# Side-chain replacements in a nanobody against a HigA family antidote protein

The target is an addiction module antidote protein of the HigA family from Acetobacter, or possibly one domain of it.

Target sequence: MARNSLIPPTSPAAILREDVIPASGRTLDDLACAIGISREQFEHILNEKKEITPEIAKTLAKVFGGGGIWLKMQKEREDWFSENSP

Starting nanobody (VHH), numbered sequentially along the chain: QVQLVETGGGLVQTGGSLRLSCKASGRDFFLYSMGWFRQAPGKERDFVAKITGLARTTTYADSVKGRFTISRDNASNMVYLLMNNLKPEDTAVYYCAAGLLASSRYTRPRHFDYWGQGTQVTVSS

Here is the predicted structure of the unmutated complex.
């Protein structure tokens, strides 16, 4: 696997916004309720203003599937920024 | 890790049709956007088509729009490219690719993390 080190790994929020949520056919209110967080917290996660905690990642896996991929994507992105920050 | 294997290439006459298949291995296939690229000798890999994981939103290169159809079967981890009304200009090695960048703006090879070995398509006049 080769990844361009100049491009950060995809965020879990980007996948949610661009594919998973549109495919669900559910409102943001319904999804926030299913995840167990406020609509405002969910929007902050989707806009990358708040990190996904391990607890939220577990709930995302229950609601959307994907097992550990949610936390894995976030950790890979966090590691990339830690290694590539000015 | 995702492994991709393309099949279905071959020789076909102008105006003909082929269907390419791509078998993906690995967990969580349903979250990956899948794409097809093609490369003629001496040229760069060119975008052909892309389909998102769950919404199945499709994006096509202008040169194939209306003639090619990308589809996927998440239950079998398969991606397909149906190519109709083939032209000699479609002759290339076709590659299956996978990535997590779903937006339609991500259509360059660098936006995809995993690649197959390619399958040759030759369109004779």
């Amino acid at each position: 696997m080769a990844r361009n080190s100049l491009i950060p790994p995809t965020s879990p929020a980007a996948i949610l916004r661009e594919d998973v949520i549109p495919a669900s056919g559910r409102t943001l209110d319904d999804l926030a309720c299913a995840i167990g967080i406020s609509r405002e917290q969910f929007e902050h996660i989707l806009n990358e203003k708040k990190e996904i905690t391990p607890e939220i990642a577990k709930t995302l896996a229950k609601v959307f599937g994907g097992g550990g991929i949610w936390l894995k994507m976030q950790k890979e992105r966090e590691d990339w920024f830690s290694e590539n920050s000015p | 890790q995702v492994q991709l294997v393309e099949t279905g290439g071959g020789l076909v006459q102008t105006g003909g049709s082929l269907r390419l298949s791509c078998k993906a291995s690995g967990r969580d296939f349903f979250l990956y956007s899948m794409g097809w690229f093609r490369q003629a000798p001496g040229k760069e890999r060119d975008f052909v088509a892309k389909i998102t994981g769950l919404a199945r939103t499709t994006t096509y290169a202008d040169s194939v729009k209306g003639r090619f159809t990308i589809s996927r079967d998440n239950a079998s981890n398969m991606v397909y490219l149906l190519m109709n009304n083939l032209k000699p200009e479609d002759t290339a090695v076709y590659y299956c690719a996978a990535g997590l960048l779903a937006s339609s703006r991500y259509t360059r090879p660098r936006h995809f993390d995993y690649w197959g070995q390619g399958t040759q398509v030759t369109v004779s006049s």

All structures and binding outcomes described here are predicted by computation, and none has been measured.

## F30Y

The starting nanobody serves as the template, the best design so far. F30Y adds a hydroxyl to a CDR1 ring that rests on the target's loop residues G65 and G66. The mutant's predicted grip on the target is looser than before. Its placement is uncertain, so new contacts cannot be assigned, but the hydroxyl may be hard to accommodate against this glycine loop.

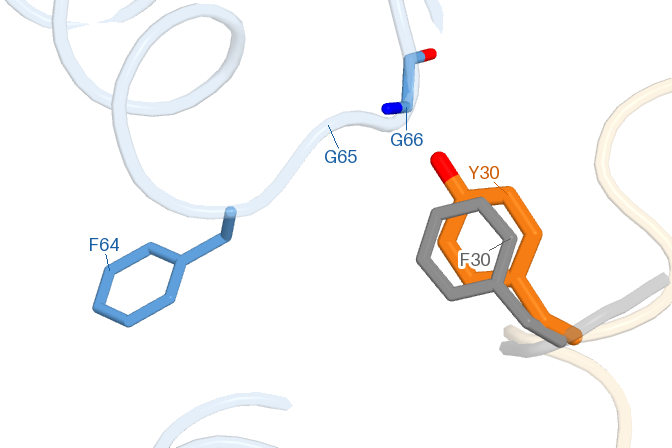
F30Y beside target residues F64, G65 and G66, with the old side chain in gray, the new one in orange and the target's residues in blue. Dashes in these pictures mark polar contacts in a single prediction; the discussion ignores those that don't recur across predictions.

## D28F/L54N

D28 in CDR1 lies against the target's I69, while L54 in CDR2 touches the target's V20 and hydrogen-bonds through its backbone to D19. The predicted outcome for D28F/L54N, relative to the template, is a large loss. No reliable complex emerges. Asparagine may be a poor partner for the hydrophobic V20, although the new ring at 28 could equally be responsible.

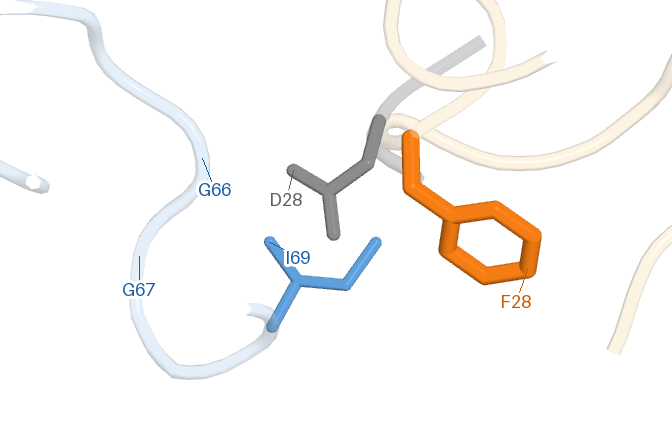
D28F near target residues G66, G67 and I69, with the mutant superimposed on the template's pose.

## L31F/A55I

Both replacements enlarge a hydrophobic side chain. L31 in CDR1 contacts the target's I69 and W70, and A55 in CDR2 meets the target's A23 while its backbone bonds to D19. The binder with L31F/A55I is predicted to be a far weaker hit than the template and cannot be positioned with confidence. Crowding at either site is plausible.

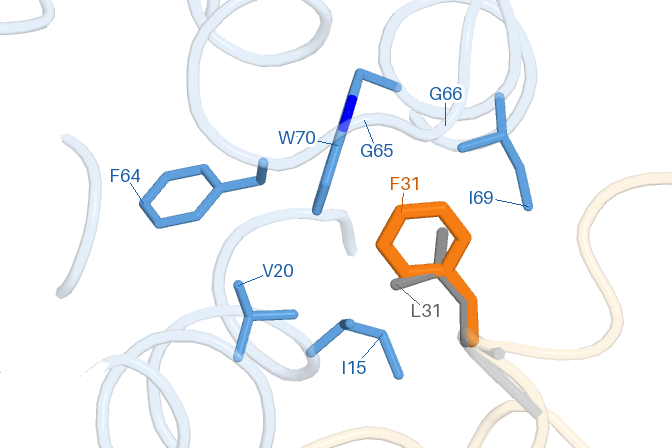
L31F among target residues I15, V20, F64, G65, G66, I69 and W70, with the mutant overlaid on the template's pose.

## A102Q

A102 in CDR3 only grazes the target's helical residues E18 and D19. With A102Q in place, the target is predicted to be engaged less well than by the template. The modelled arrangement is too uncertain to interpret, though there may be little room here for a side chain as long as glutamine.

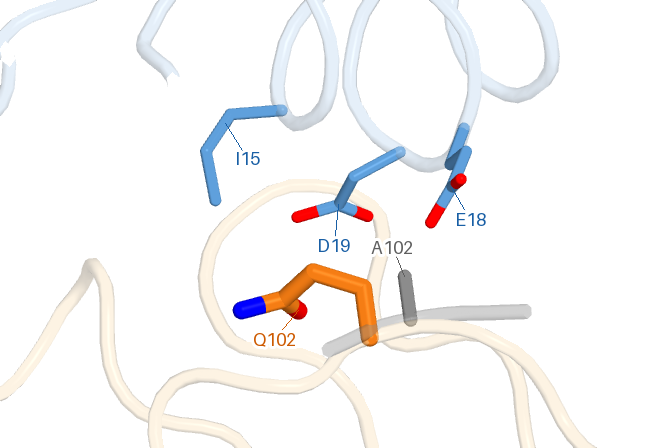
A102Q next to target residues I15, E18 and D19.

## L54M/R110E

L54M substitutes a flexible hydrophobic chain for the leucine beside the target's V20 and D19, and R110E reverses the charge of a CDR3 residue touching the target's I7. With both in place, the binder is predicted to outperform the template.

M54 retains the V20 contact and the backbone bond to D19, while E110 lies against the target's N4. The binder's L31 takes over from L100 in contacting the target's I15, and G53 loses its backbone bond to D19. Methionine may fit V20 more easily, or glutamate may suit a target segment bearing the positive R3, but the effects cannot be separated. Both replacements pass into the new template.

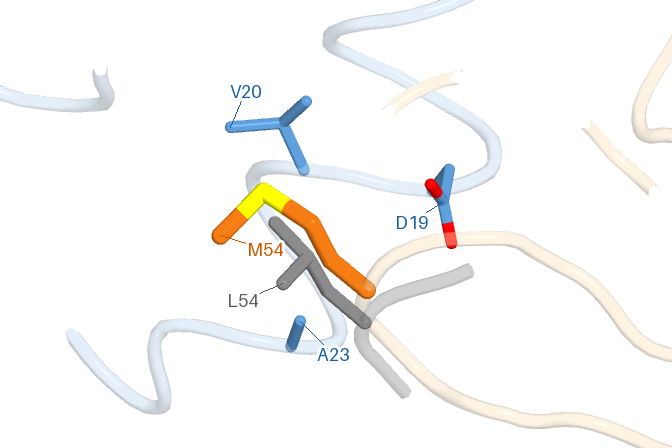
L54M with target residues D19, V20 and A23.

## G53Y

G53Y installs an aromatic side chain in CDR2, where the template's glycine makes only marginal contact with the target's D19. The mutant's predicted grip is far tighter than before, and it becomes the template.

Y53 restores the backbone hydrogen bond to D19. Since the ring has no evident target partner, it probably helps indirectly: replacing a flexible glycine may steady the loop around the aspartate. In CDR1, F30 exchanges the target's F64 for I69, L31 leaves I69, and R27 approaches the like-charged K72 of the target.

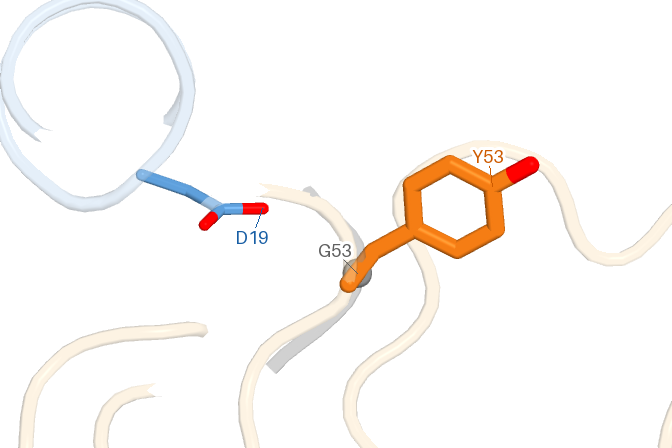
G53Y alongside the target's D19.

## S103R

S103 in CDR3 rests against the target's E18 and hydrogen-bonds to it through the backbone. For S103R, the predicted outcome against the template is a loss. R103 still touches E18, but the hydrogen bond disappears without a salt bridge forming, and the binder's L101 leaves the target's T10. The larger side chain probably displaces the loop, despite its complementary charge.

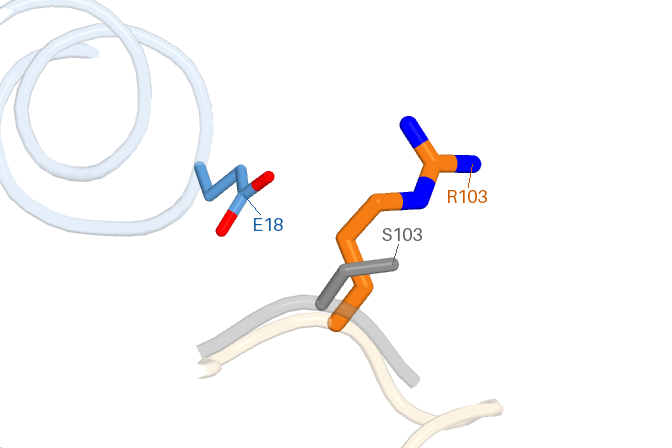
S103R beside the target's E18.

## A102M/R105N

In CDR3, A102 lightly brushes the target's I15, E18 and D19, and R105 just reaches E18. The binder with A102M/R105N is a far weaker predicted hit than the template.

M102 presses against I15, E18 and D19, whereas N105 has no persistent partner. The binder's L100 and L101 lose their packing with the target's T10, although L100 gains a backbone bond to it and L31 regains the target's I69. Methionine may wedge CDR3 out of position, and removing a positive charge near E18 may also contribute.

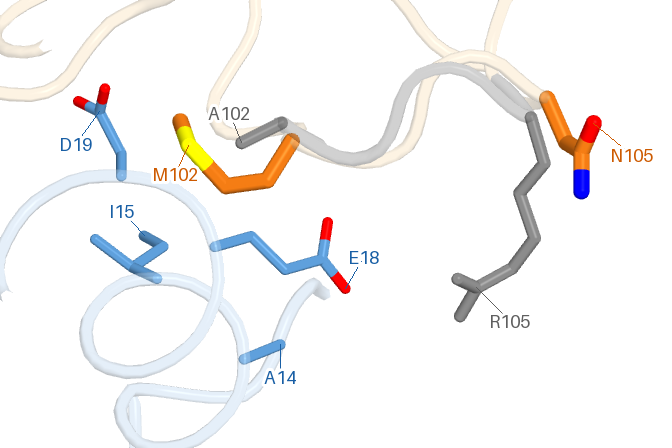
A102M/R105N with target residues A14, I15, E18 and D19.

## L101Y

L101 in CDR3 lies against T10 in the target's N-terminal loop. With L101Y in place, the target is predicted to be engaged about as well as by the template, which is retained.

Y101 spreads across the target's I7, P9 and T10 and hydrogen-bonds to R3 and the backbone of P8. The binder's E110 also bonds to R3 through its backbone, L31 regains the target's I69, and R27 moves away from the target's K72. The contacts do not explain the lack of improvement, although ordering a flexible terminus could offset their benefit.

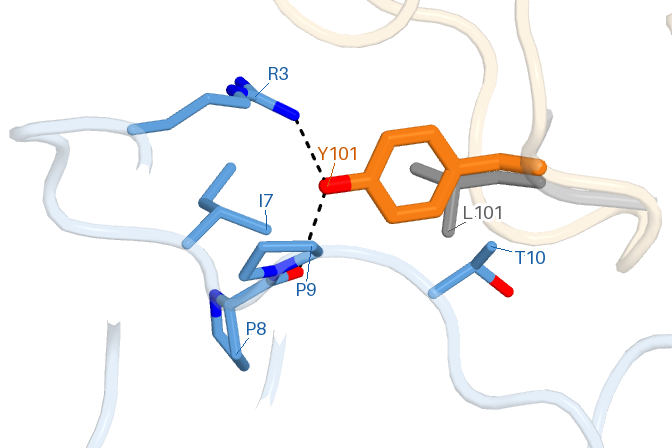
L101Y with target residues R3, I7, P8, P9 and T10.

## A55D/A102V

These replacements alter the binder's A55, which touches the target's A23 and bonds to D19, and A102, which skims I15, E18 and D19. With A55D/A102V, the binder is predicted to underperform the template by a wide margin. D55 keeps the backbone bond but loses A23, and V102 leans on E18. A carboxylate so near D19 is likely to be repelled, though the branched valine may share responsibility.

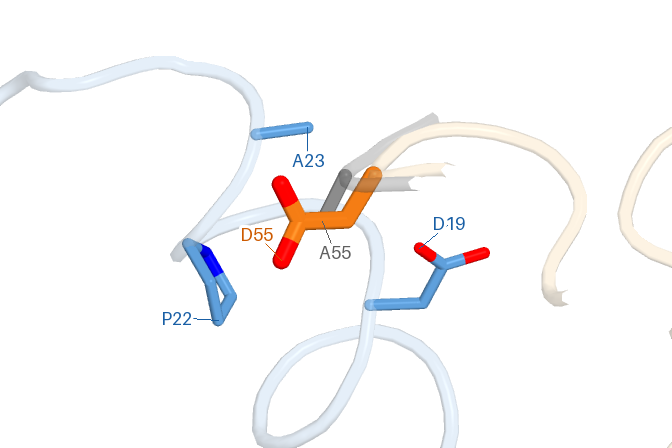
A55D near target residues D19, P22 and A23.

## T52R

T52 in CDR2 forms a hydrogen bond with the target's D19. The T52R mutant's grip is predicted to be much looser than the template's.

R52 lies along E18 and D19 with neither that bond nor a salt bridge. The binder's S103 loses its bond to E18, and L100 and L101 no longer sit against the target's T10. A new backbone bond from L100 to T10 and contact between A55 and D19 apparently do not compensate. The site seems to need a short, well-placed hydrogen-bond donor more than a positive charge.

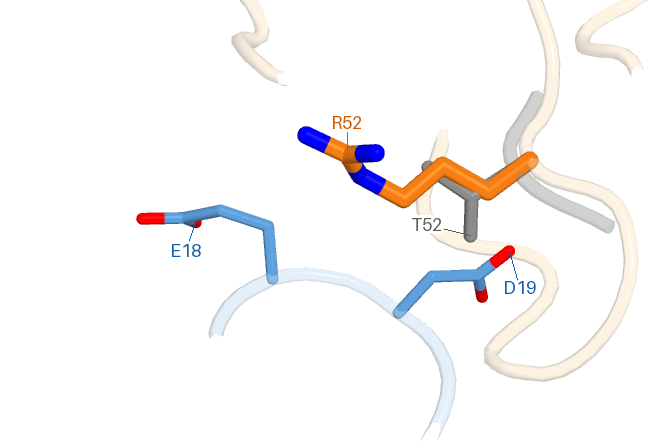
T52R with target residues E18 and D19.

## L101R/A102S

In the template, L101 contacts the target's T10 and A102 sits at the fringe of I15, E18 and D19. The predicted outcome for L101R/A102S is essentially a draw, so the template stands. R101 trades T10 for the target's I7 and a hydrogen bond to the P8 backbone, S102 touches E18, and L31 regains the target's I69. Position 101 appears adaptable, and serine may be small enough for 102.

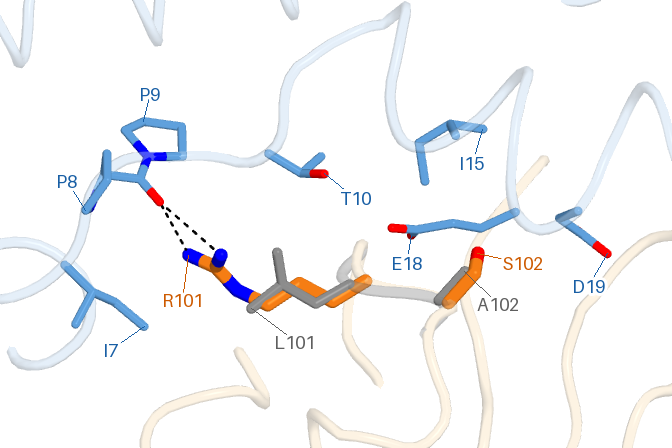
L101R/A102S among target residues I7, P8, P9, T10, I15, E18 and D19.

## F30W/L100I

F30W enlarges the ring that covers the target's G65, G66 and I69, and L100I moves the branch point of a CDR3 side chain contacting the target's T10 and M73. This binder is predicted to be a much weaker hit than the template, with no dependable binding geometry. Together with F30Y, this suggests a close fit at position 30, but the isoleucine's share is unknown.

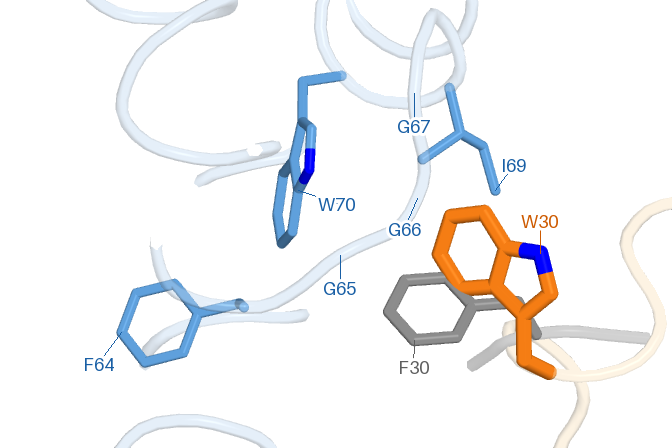
F30W near target residues F64, G65, G66, G67, I69 and W70, with the mutant placed on the template's pose.

## L31V/Y53D

The binder's L31 now rests on the target's I15 and W70, and the backbone of Y53 bonds to D19. With L31V/Y53D in place, predicted engagement of the target is far poorer than with the template. The complex is not modelled reliably. Valine may be too short for the hydrophobic patch, and aspartate would bring a negative charge close to D19; either could account for the result.

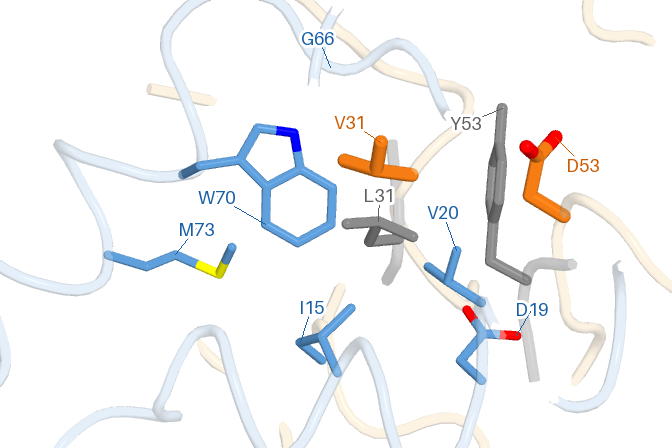
L31V/Y53D with target residues I15, D19, V20, G66, W70 and M73.

## L101F

L101F replaces the leucine against the target's T10 with a nonpolar ring. The mutant is predicted to roughly match the template and is not carried forward. F101 covers the target's I7, P9 and T10, while L100 loses T10 and L31 regains the target's I69. As with tyrosine, broader contact with this loop seems to add little.

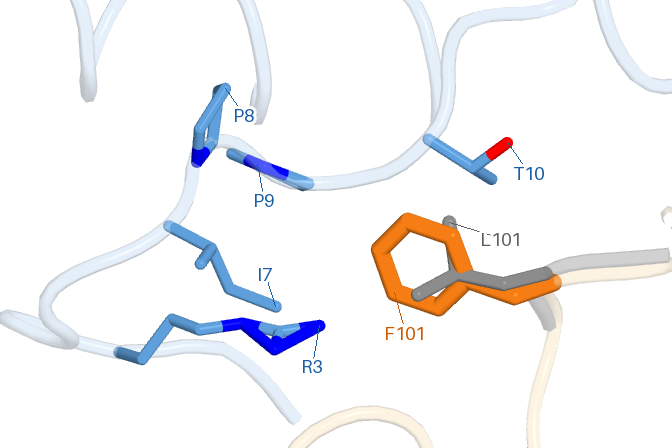
L101F with target residues R3, I7, P8, P9 and T10.

## A55V/H111N

A55 meets the target's A23 and D19, and H111 in CDR3 lies against the target's I7. The predicted grip of A55V/H111N is far looser than the template's.

V55 keeps the backbone bond and contacts D19, P22 and A23, whereas N111 scarcely reaches I7. The binder's L100 swaps packing for a backbone bond at the target's T10, and L31 regains the target's I69. Every mutant with a larger residue at 55 fares poorly, which suggests limited space, but each carries a second replacement, and here the weakened I7 contact may matter.

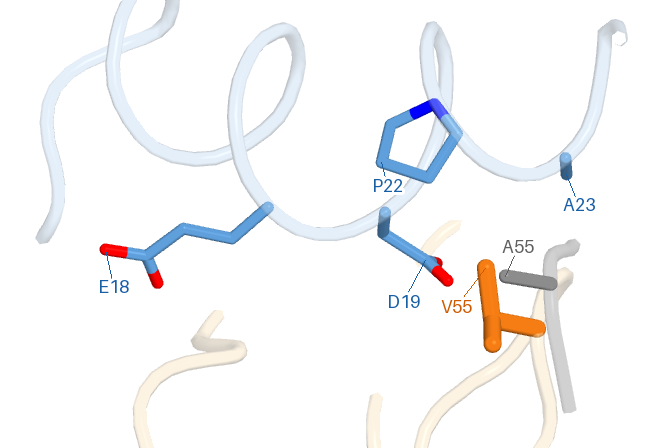
A55V beside target residues E18, D19, P22 and A23.

## F30L/L101N

F30 spans the target's G65, G66 and I69, and L101 touches the target's T10. The predicted outcome for F30L/L101N is a large loss against the template.

L30 retains only G66, and N101 merely skirts the target's R3, T10 and I15. New contacts arise elsewhere: L31 with the target's I69, A102 with E18, and the H111 backbone with R3. Losing the flat ring is a likely cause, although asparagine may also be too short to serve at 101.

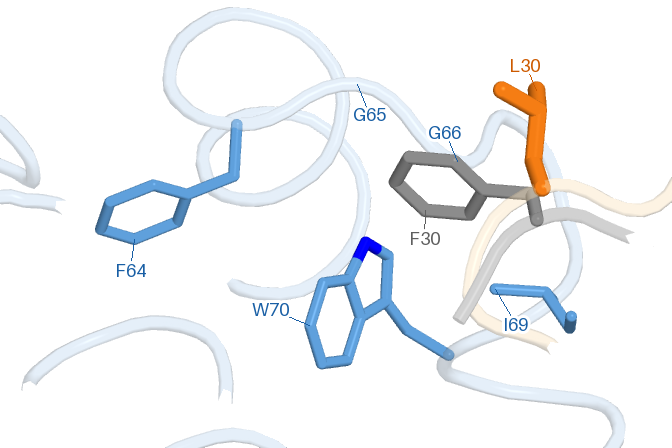
F30L with target residues F64, G65, G66, I69 and W70.

## F30S

F30S puts a small polar side chain in place of the ring over the target's G65, G66 and I69. The binder is predicted to be a far weaker hit than the template.

S30 hardly contacts G66 and I69. The binder's Y32 and L100 move onto I69, and both L100 and L101 lose their packing with the target's T10, although L100 forms a backbone bond there. This single replacement suggests that the ring matters in itself, probably because glycines expose a flat stretch of backbone that phenylalanine covers well.

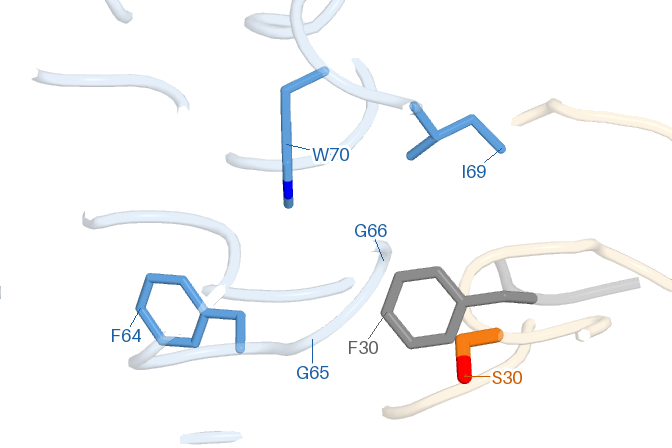
F30S with target residues F64, G65, G66, I69 and W70.

## L31V/T52A

L31V shortens the side chain against the target's I15 and W70, and T52A removes the hydroxyl that bonds to the target's D19. With both in place, the target is predicted to be engaged far less well than by the template. No trustworthy pose is obtained. Reduced hydrophobic contact and the missing hydrogen bond are both plausible causes, and their contributions remain unresolved.

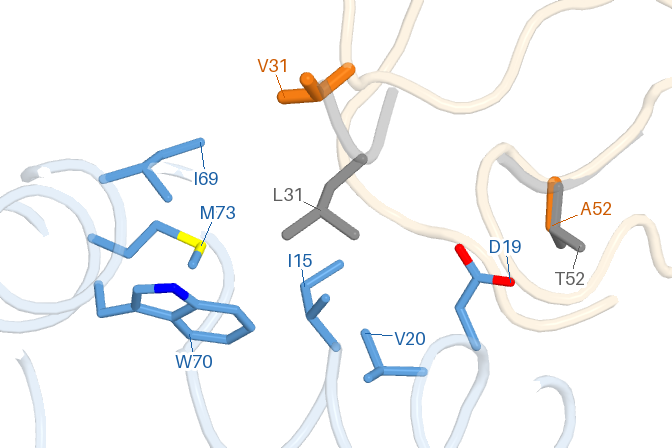
L31V/T52A among target residues I15, D19, V20, I69, W70 and M73, with the mutant superimposed on the template's pose.

## The resulting design and the target's preferences

The best design overall carries G53Y/L54M/R110E. It is predicted to bind far better than the starting nanobody, and its interface is modelled with confidence.

Final sequence: QVQLVETGGGLVQTGGSLRLSCKASGRDFFLYSMGWFRQAPGKERDFVAKITYMARTTTYADSVKGRFTISRDNASNMVYLLMNNLKPEDTAVYYCAAGLLASSRYTRPEHFDYWGQGTQVTVSS

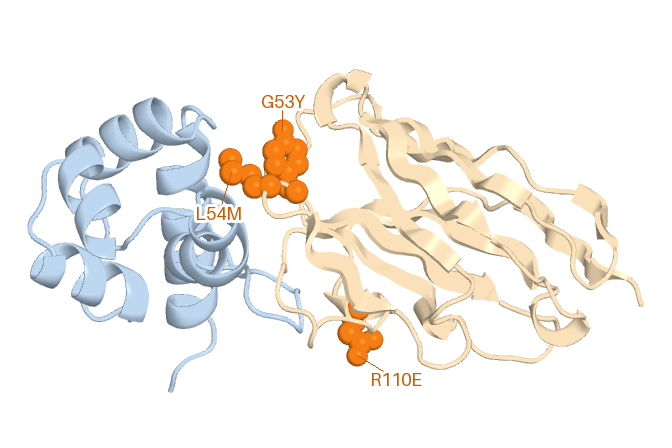
The whole final complex, with the target in pale blue, the binder in pale orange and the side chains that differ from the start as orange spheres.

The predictions favor a CDR2 loop gathered around the target's D19, bonding to it through T52 and the backbone of residues 53 to 55. They favor tyrosine over glycine at 53, the only improvement traced to a single replacement. Mutants that include replacements at 54 and 55 suggest, less firmly, a hydrophobic chain against the target's V20 and a small residue against A23.

In CDR1, the predictions favor phenylalanine at 30 over the target's G65, G66 and I69, and leucine at 31 against I15 and W70, though 31 is never varied alone. In CDR3, the favored design keeps L100 against the target's T10 and M73, small residues at 102 and 103 beside E18, and E110 and H111 against I7. Position 101 accepts several large side chains without predicted gain.

The predictions argue against resizing the ring at 30, adding bulk at 52, 102 or 103, and probably placing acidic side chains near the target's D19. Arginine at 52 or 103 is disfavored even beside the target's carboxylates, apparently because this surface rewards close fit and well-placed hydrogen bonds more than added charge or contact area.